Nanobody substitutions against the repressor CzrA

The target is the HTH-type transcriptional repressor CzrA from Limosilactobacillus.

Target sequence: MLSNEKRIRILYLLENHSFNVSELSEQLELPQPSVSHQLALLRQYQLVQAHRDGKQIFYTLDDPHIIEVLNDMLAHVQHTMNHRDHWNHQI

Starting nanobody, numbered sequentially along its chain: QVQLVESGGGLVQPGGSLRLSCAASRSISSLLLVGWYRQAPGKERESVASHIRIFGIFYADSVKGRFTISRDNAKNTVYLQMNSLKPEDTAVYYCTTYSRREGSYSWGQGTQVTVSS

All structures and effects on binding described here are computed, and experiments would be needed to confirm them.

1. The first mutant combines S50E and I54T in the nanobody's CDR2, and it ranks lower than the starting sequence. It adds a negative charge and makes a hydrophobic side chain smaller and more polar. Neither sequence docks reliably, so contacts cannot explain the difference. The start remains the parent sequence, which is replaced only when a mutant outranks it.

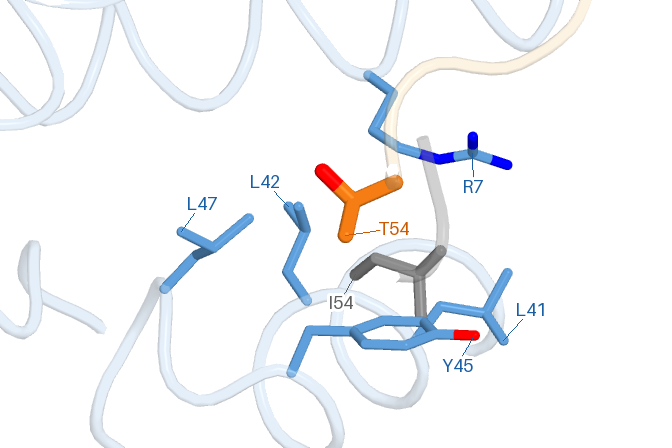
I54T beside target Arg7, Leu41, Leu42, Tyr45 and Leu47, with the old side chain gray, the new one orange and target residues blue. These views use one predicted model apiece and draw its polar contacts as dashes; the text goes by what most predictions agree on, which may be fewer bonds.

2. With L32I in CDR1, computed binding goes down. Isoleucine matches leucine in size and hydrophobicity but branches nearer the backbone. The loop may be sensitive to that shape, although there is no dependable pose to check this against.

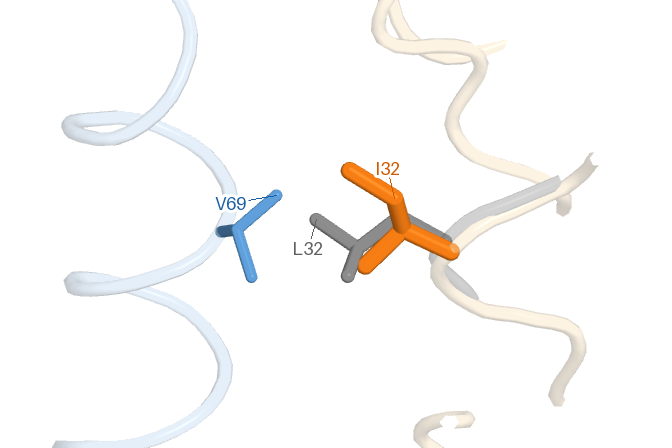
L32I near target Val69, with the old binder laid onto the new pose.

3. S50R in CDR2 is predicted to impair binding. Both mutants with a long, charged side chain in place of this serine have now fallen behind, hinting that a small residue suits the site. The docking is still too uncertain to show why.

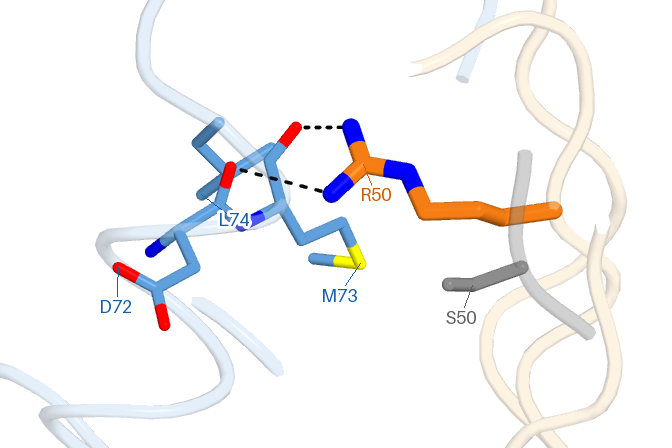
S50R with target Asp72, Met73 and Leu74.

4. The CDR2 mutant F58M ranks lower than the parent sequence. A rigid aromatic ring gives way to a flexible chain that is also hydrophobic. With neither version placed confidently on the target, the cause stays open.

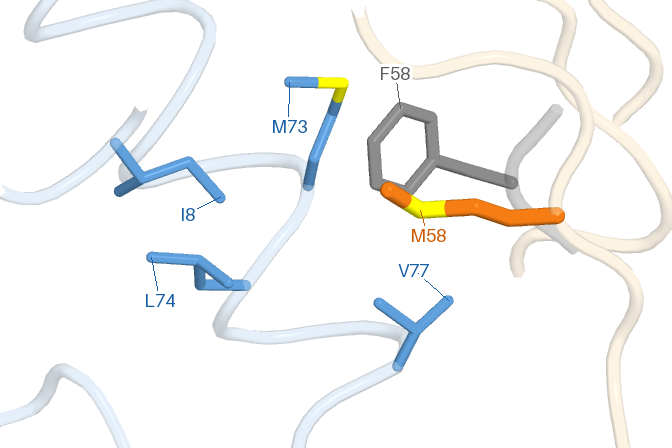
F58M among target Ile8, Met73, Leu74 and Val77.

5. R100G in CDR3 is predicted to destabilize the complex. Glycine removes a positive charge and loosens the backbone. Either could matter, but no trustworthy contacts are available to separate them.

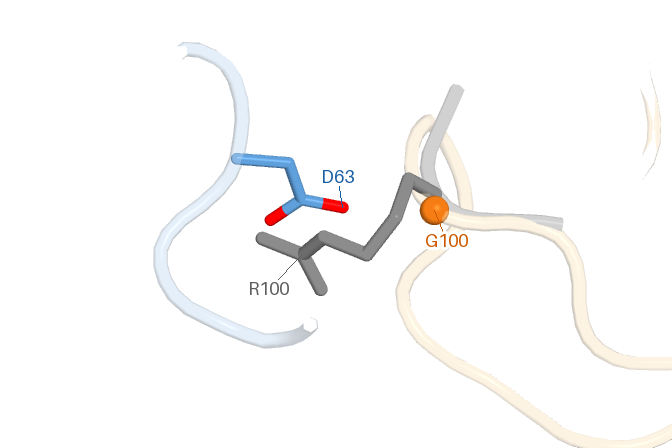
R100G near target Asp63, with the old binder superposed on the new pose.

6. When I52V and F55M are made together in CDR2, the modelled interface improves, and the nanobody settles into a defined pose. Its Val52 rests against target Val69. Its Met55 forms a backbone hydrogen bond with target Asn4 and nestles among Arg7, Ile8, Leu11 and Leu70. A flexible methionine may fit this largely hydrophobic patch between helices better than a ring, though neither substitution is tested alone. This mutant becomes the parent sequence.

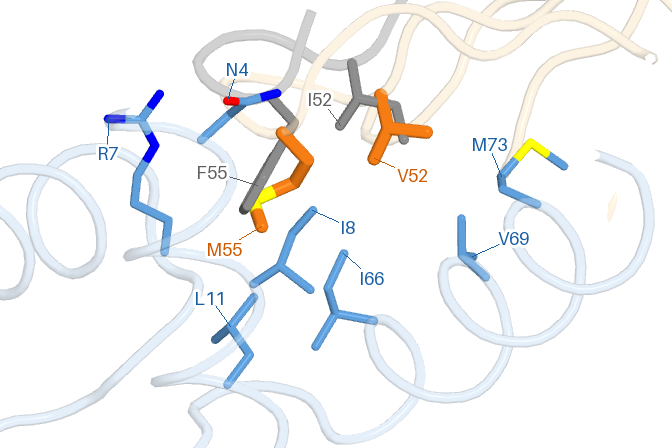
F55M and I52V with target Asn4, Arg7, Ile8, Leu11, Ile66, Val69 and Met73.

7. Pairing L33F in CDR1 with Y59G in CDR2 sends computed binding sharply down, and the pose becomes uncertain. In the parent sequence, Leu33 lies against target Val69 and Met73, while Tyr59 only grazes target Val77. Phenylalanine could crowd that helix, or glycine could weaken the support for CDR2; the two effects cannot be told apart.

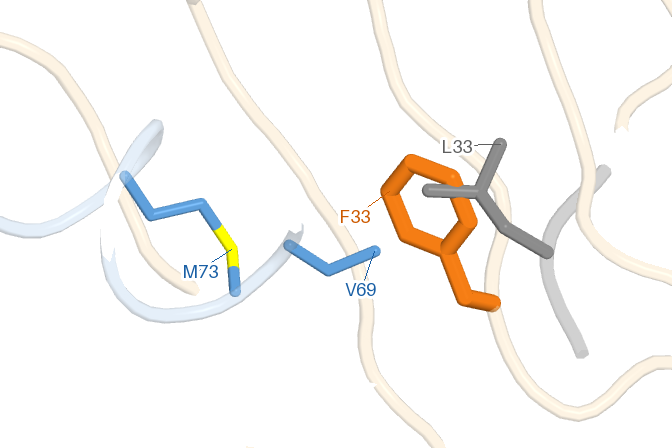
L33F facing target Val69 and Met73.

8. Y105F in CDR3 ranks lower. The nanobody's Tyr105 forms a hydrogen bond with target Asp72, and the mutant, lacking only the hydroxyl, no longer docks convincingly. This suggests that the bond helps hold CDR3 in place.

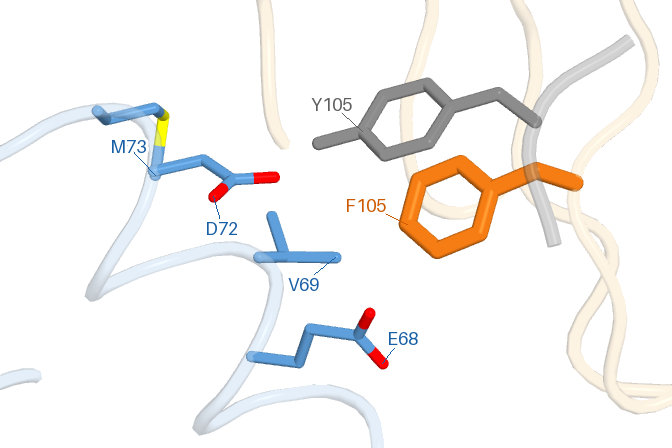
Y105F alongside target Glu68, Val69, Asp72 and Met73.

9. L32R in CDR1 plus R100E in CDR3 is predicted to destabilize the complex greatly, leaving no reliable pose. In the parent sequence, Leu32 covers target Ile66 and Val69. The nanobody's Arg100 forms salt bridges with target Asp62 and Asp63 and a hydrogen bond to the Gln46 backbone. The mutant would put a charge on a hydrophobic surface and an acid beside other acids, and either could account for the loss.

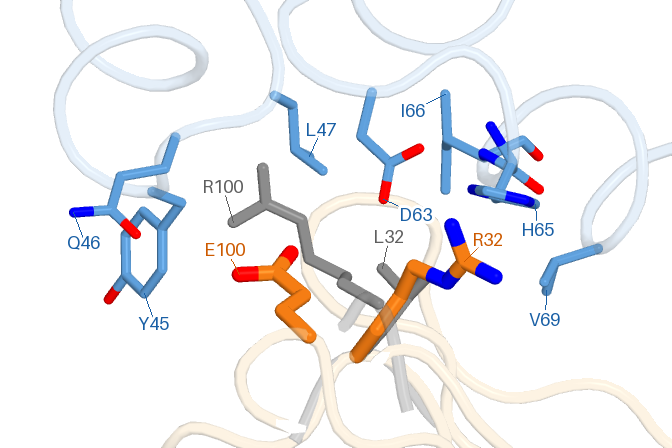
L32R and R100E laid onto the earlier pose, near target Tyr45, Gln46, Leu47, Asp63, His65, Ile66 and Val69.

10. With I54L in CDR2, computed binding goes up. Leucine keeps the backbone hydrogen bond to target Arg7 and the packing against Leu42, Tyr45 and Leu47, but gives up isoleucine's packing against Arg7 and Leu41. The contacts alone do not explain the gain; branching farther from the backbone may let the side chain sit more comfortably. Leu54 is carried forward.

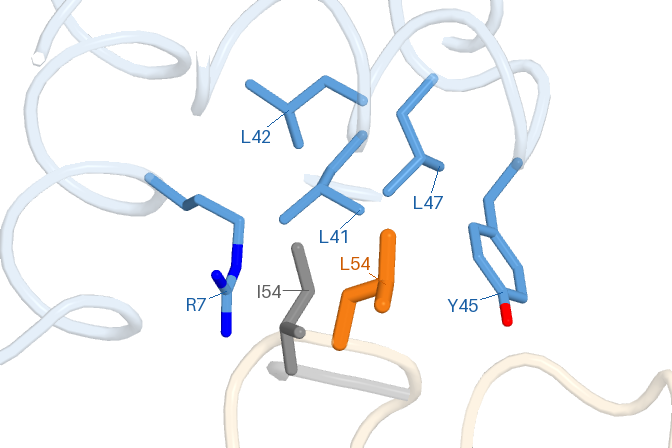
I54L among target Arg7, Leu41, Leu42, Tyr45 and Leu47.

11. The CDR2 double mutant R53N and G56Q ranks far lower and loses its defined placement. In the parent sequence, Arg53 leans on target Tyr45, and Gly56 just brushes target Asn4. Asparagine may be too short and polar to cover the ring, or the loop may need the compactness and backbone freedom of glycine.

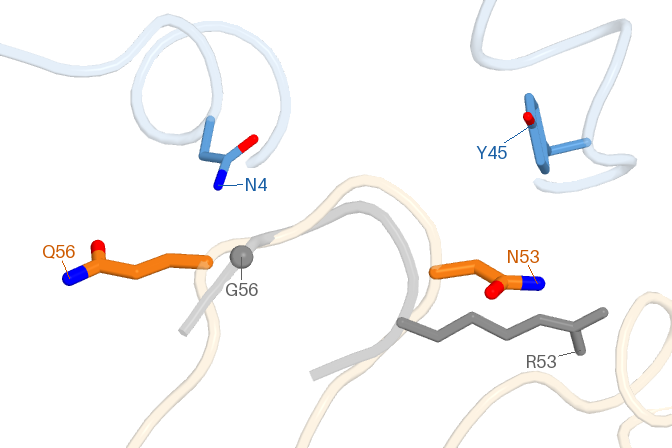
R53N and G56Q with target Asn4 and Tyr45.

12. M55W is predicted to impair binding severely. The nanobody's Met55 fits among target Arg7, Ile8, Leu11 and Leu70, whereas the tryptophan mutant finds no convincing pose. The bulky indole probably exceeds the space, a reading consistent with the uncertain docking when phenylalanine occupies this position.

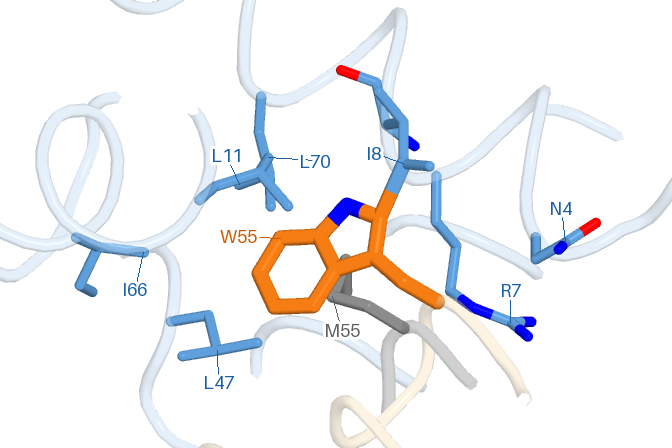
M55W surrounded by target Asn4, Arg7, Ile8, Leu11, Leu47, Ile66 and Leu70.

13. With Y105H, the modelled interface deteriorates markedly. Histidine makes no consistent contact, so the hydrogen bond to target Asp72 disappears, as does the one between nanobody Tyr98 and target Glu68. Although histidine can donate a hydrogen bond, it is probably too short to stand in for tyrosine here.

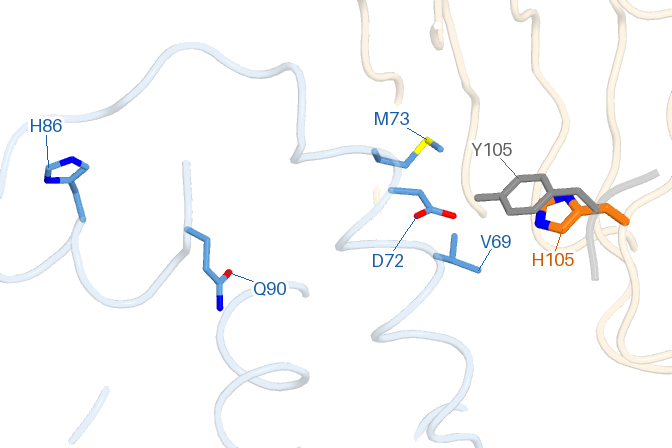
Y105H with target Val69, Asp72, Met73, His86 and Gln90.

14. R53M in CDR2 is predicted to improve binding greatly. Arginine packs only against target Tyr45, while methionine also reaches Leu47, suggesting that a long, uncharged chain suits this hydrophobic patch. Elsewhere, nanobody Leu54 gains packing against target Arg7, and nanobody Tyr98 against target Glu68. The nanobody's Arg100 adds a hydrogen bond to the target's Tyr45 backbone and loses its salt bridge with Asp62. Met53 joins the parent sequence.

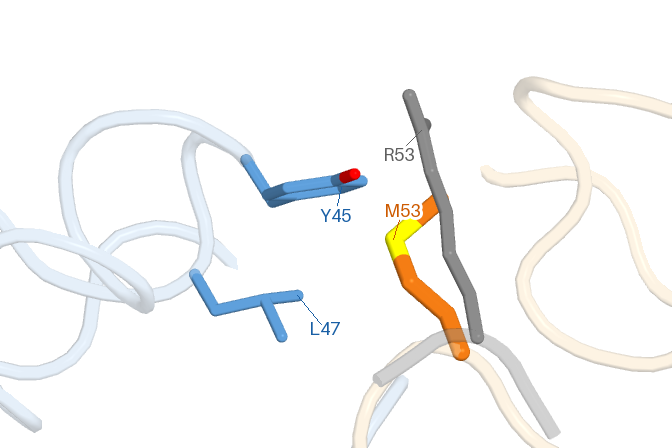
R53M beside target Tyr45 and Leu47.

15. Y105G takes computed binding far down. The hydrogen bond to target Asp72 vanishes and the pose shifts, separating nanobody Leu32 from target His65 and nanobody Tyr98 from target Glu68. The nanobody's Arg100 gains a hydrogen bond to target Gln46, and its Arg101 engages target Asp62 and Asp63, but these evidently do not compensate. Tyrosine seems to anchor the orientation through both its reach and its hydroxyl.

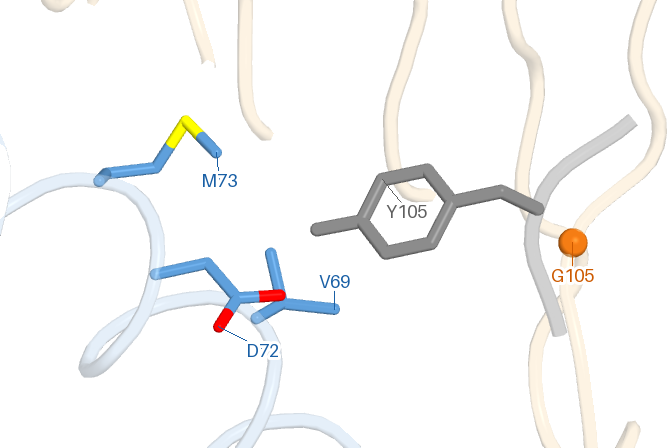
Y105G opposite target Val69, Asp72 and Met73.

16. Y98F in CDR3 ranks about level with the parent sequence. The ring still lies against target His65, Glu68 and Val69, and only the hydrogen bond to Glu68 goes. In contrast to position 105, the hydroxyl here appears dispensable. The parent sequence keeps Tyr98.

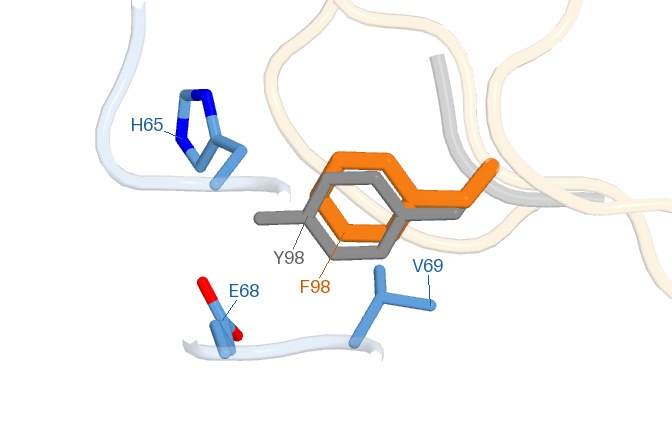
Y98F against target His65, Glu68 and Val69.

17. After Y59R in CDR2, computed binding is essentially unchanged. Tyrosine has no lasting contact in the current parent sequence, and arginine merely skims target Val77. The position looks peripheral, and the substitution is not kept.

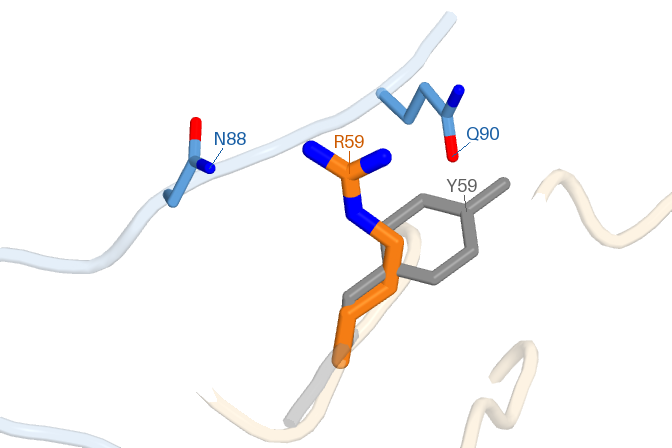
Y59R with target Asn88 and Gln90.

18. E102D in CDR3 leaves the modelled interface much as it is. Neither acid touches the target consistently, which probably explains why shortening the side chain matters so little. Glu102 stays in the parent sequence.

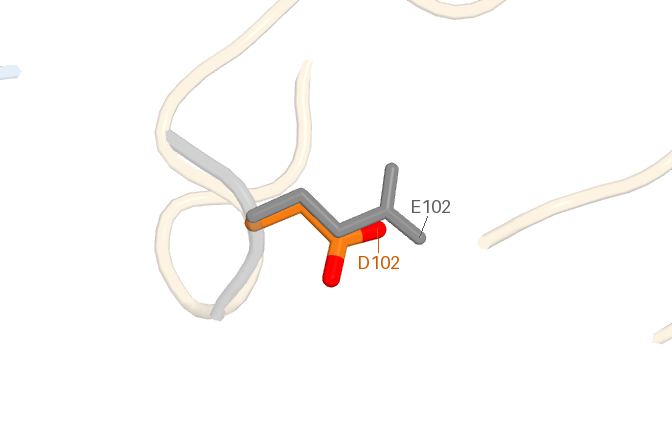
E102D, with no target residue close enough to be drawn.

19. L32D in CDR1 is predicted to destabilize the complex strongly, and no dependable pose remains. The nanobody's Leu32 sits against target His65 and Ile66. Aspartate would remove that hydrophobic cover and bring a negative charge near target Asp63. Since isoleucine also ranks lower in the starting background, shape may count as well as hydrophobicity.

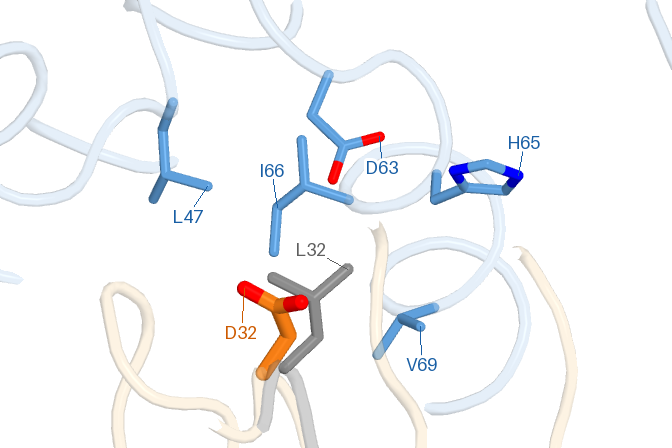
L32D laid onto the earlier pose, near target Leu47, Asp63, His65, Ile66 and Val69.

The best design overall is mutant 14, which carries I52V, R53M, I54L and F55M, all in CDR2. It ranks far higher than the start and has a confidently predicted interface.

Final sequence: QVQLVESGGGLVQPGGSLRLSCAASRSISSLLLVGWYRQAPGKERESVASHVMLMGIFYADSVKGRFTISRDNAKNTVYLQMNSLKPEDTAVYYCTTYSRREGSYSWGQGTQVTVSS

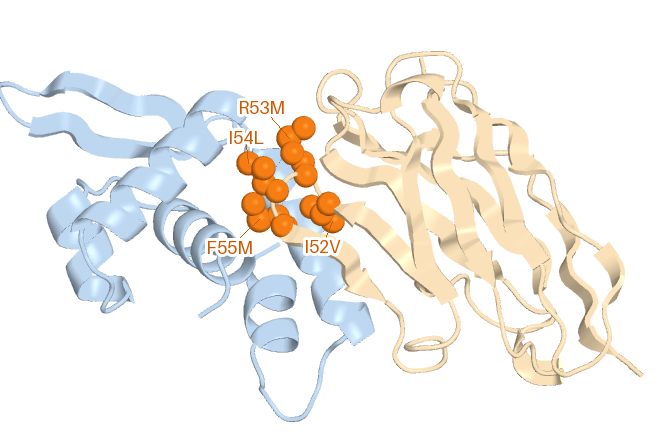
The whole final complex, with the target pale blue, the binder pale orange and side chains that differ from the start as orange spheres.

Against CzrA, the predictions favor a run of aliphatic or methionine side chains in CDR2. Nanobody Val52 meets target Val69 and Met73, nanobody Met53 covers target Tyr45 and Leu47, and nanobody Leu54 fits against target Arg7, Leu41, Leu42 and Tyr45. The nanobody's Met55 occupies the patch around target Ile8, Leu11 and Leu70, while backbone hydrogen bonds tie the loop to target Asn4 and Arg7. Leu32, Leu33 and Phe58 of the binder extend this hydrophobic surface along the target helix from His65 to Met73.

In CDR3, the models favor an arginine at 100 facing target Asp63, a tyrosine at 105 whose hydroxyl reaches target Asp72, and a ring at 98, where tyrosine and phenylalanine serve about equally. Binder positions 59 and 102 tolerate the single substitutions tried. The predictions argue against a bulky ring at 55, charge or altered branching at 32, a long charged residue at 50, methionine at 58, and giving up the binder's Arg100 or Tyr105.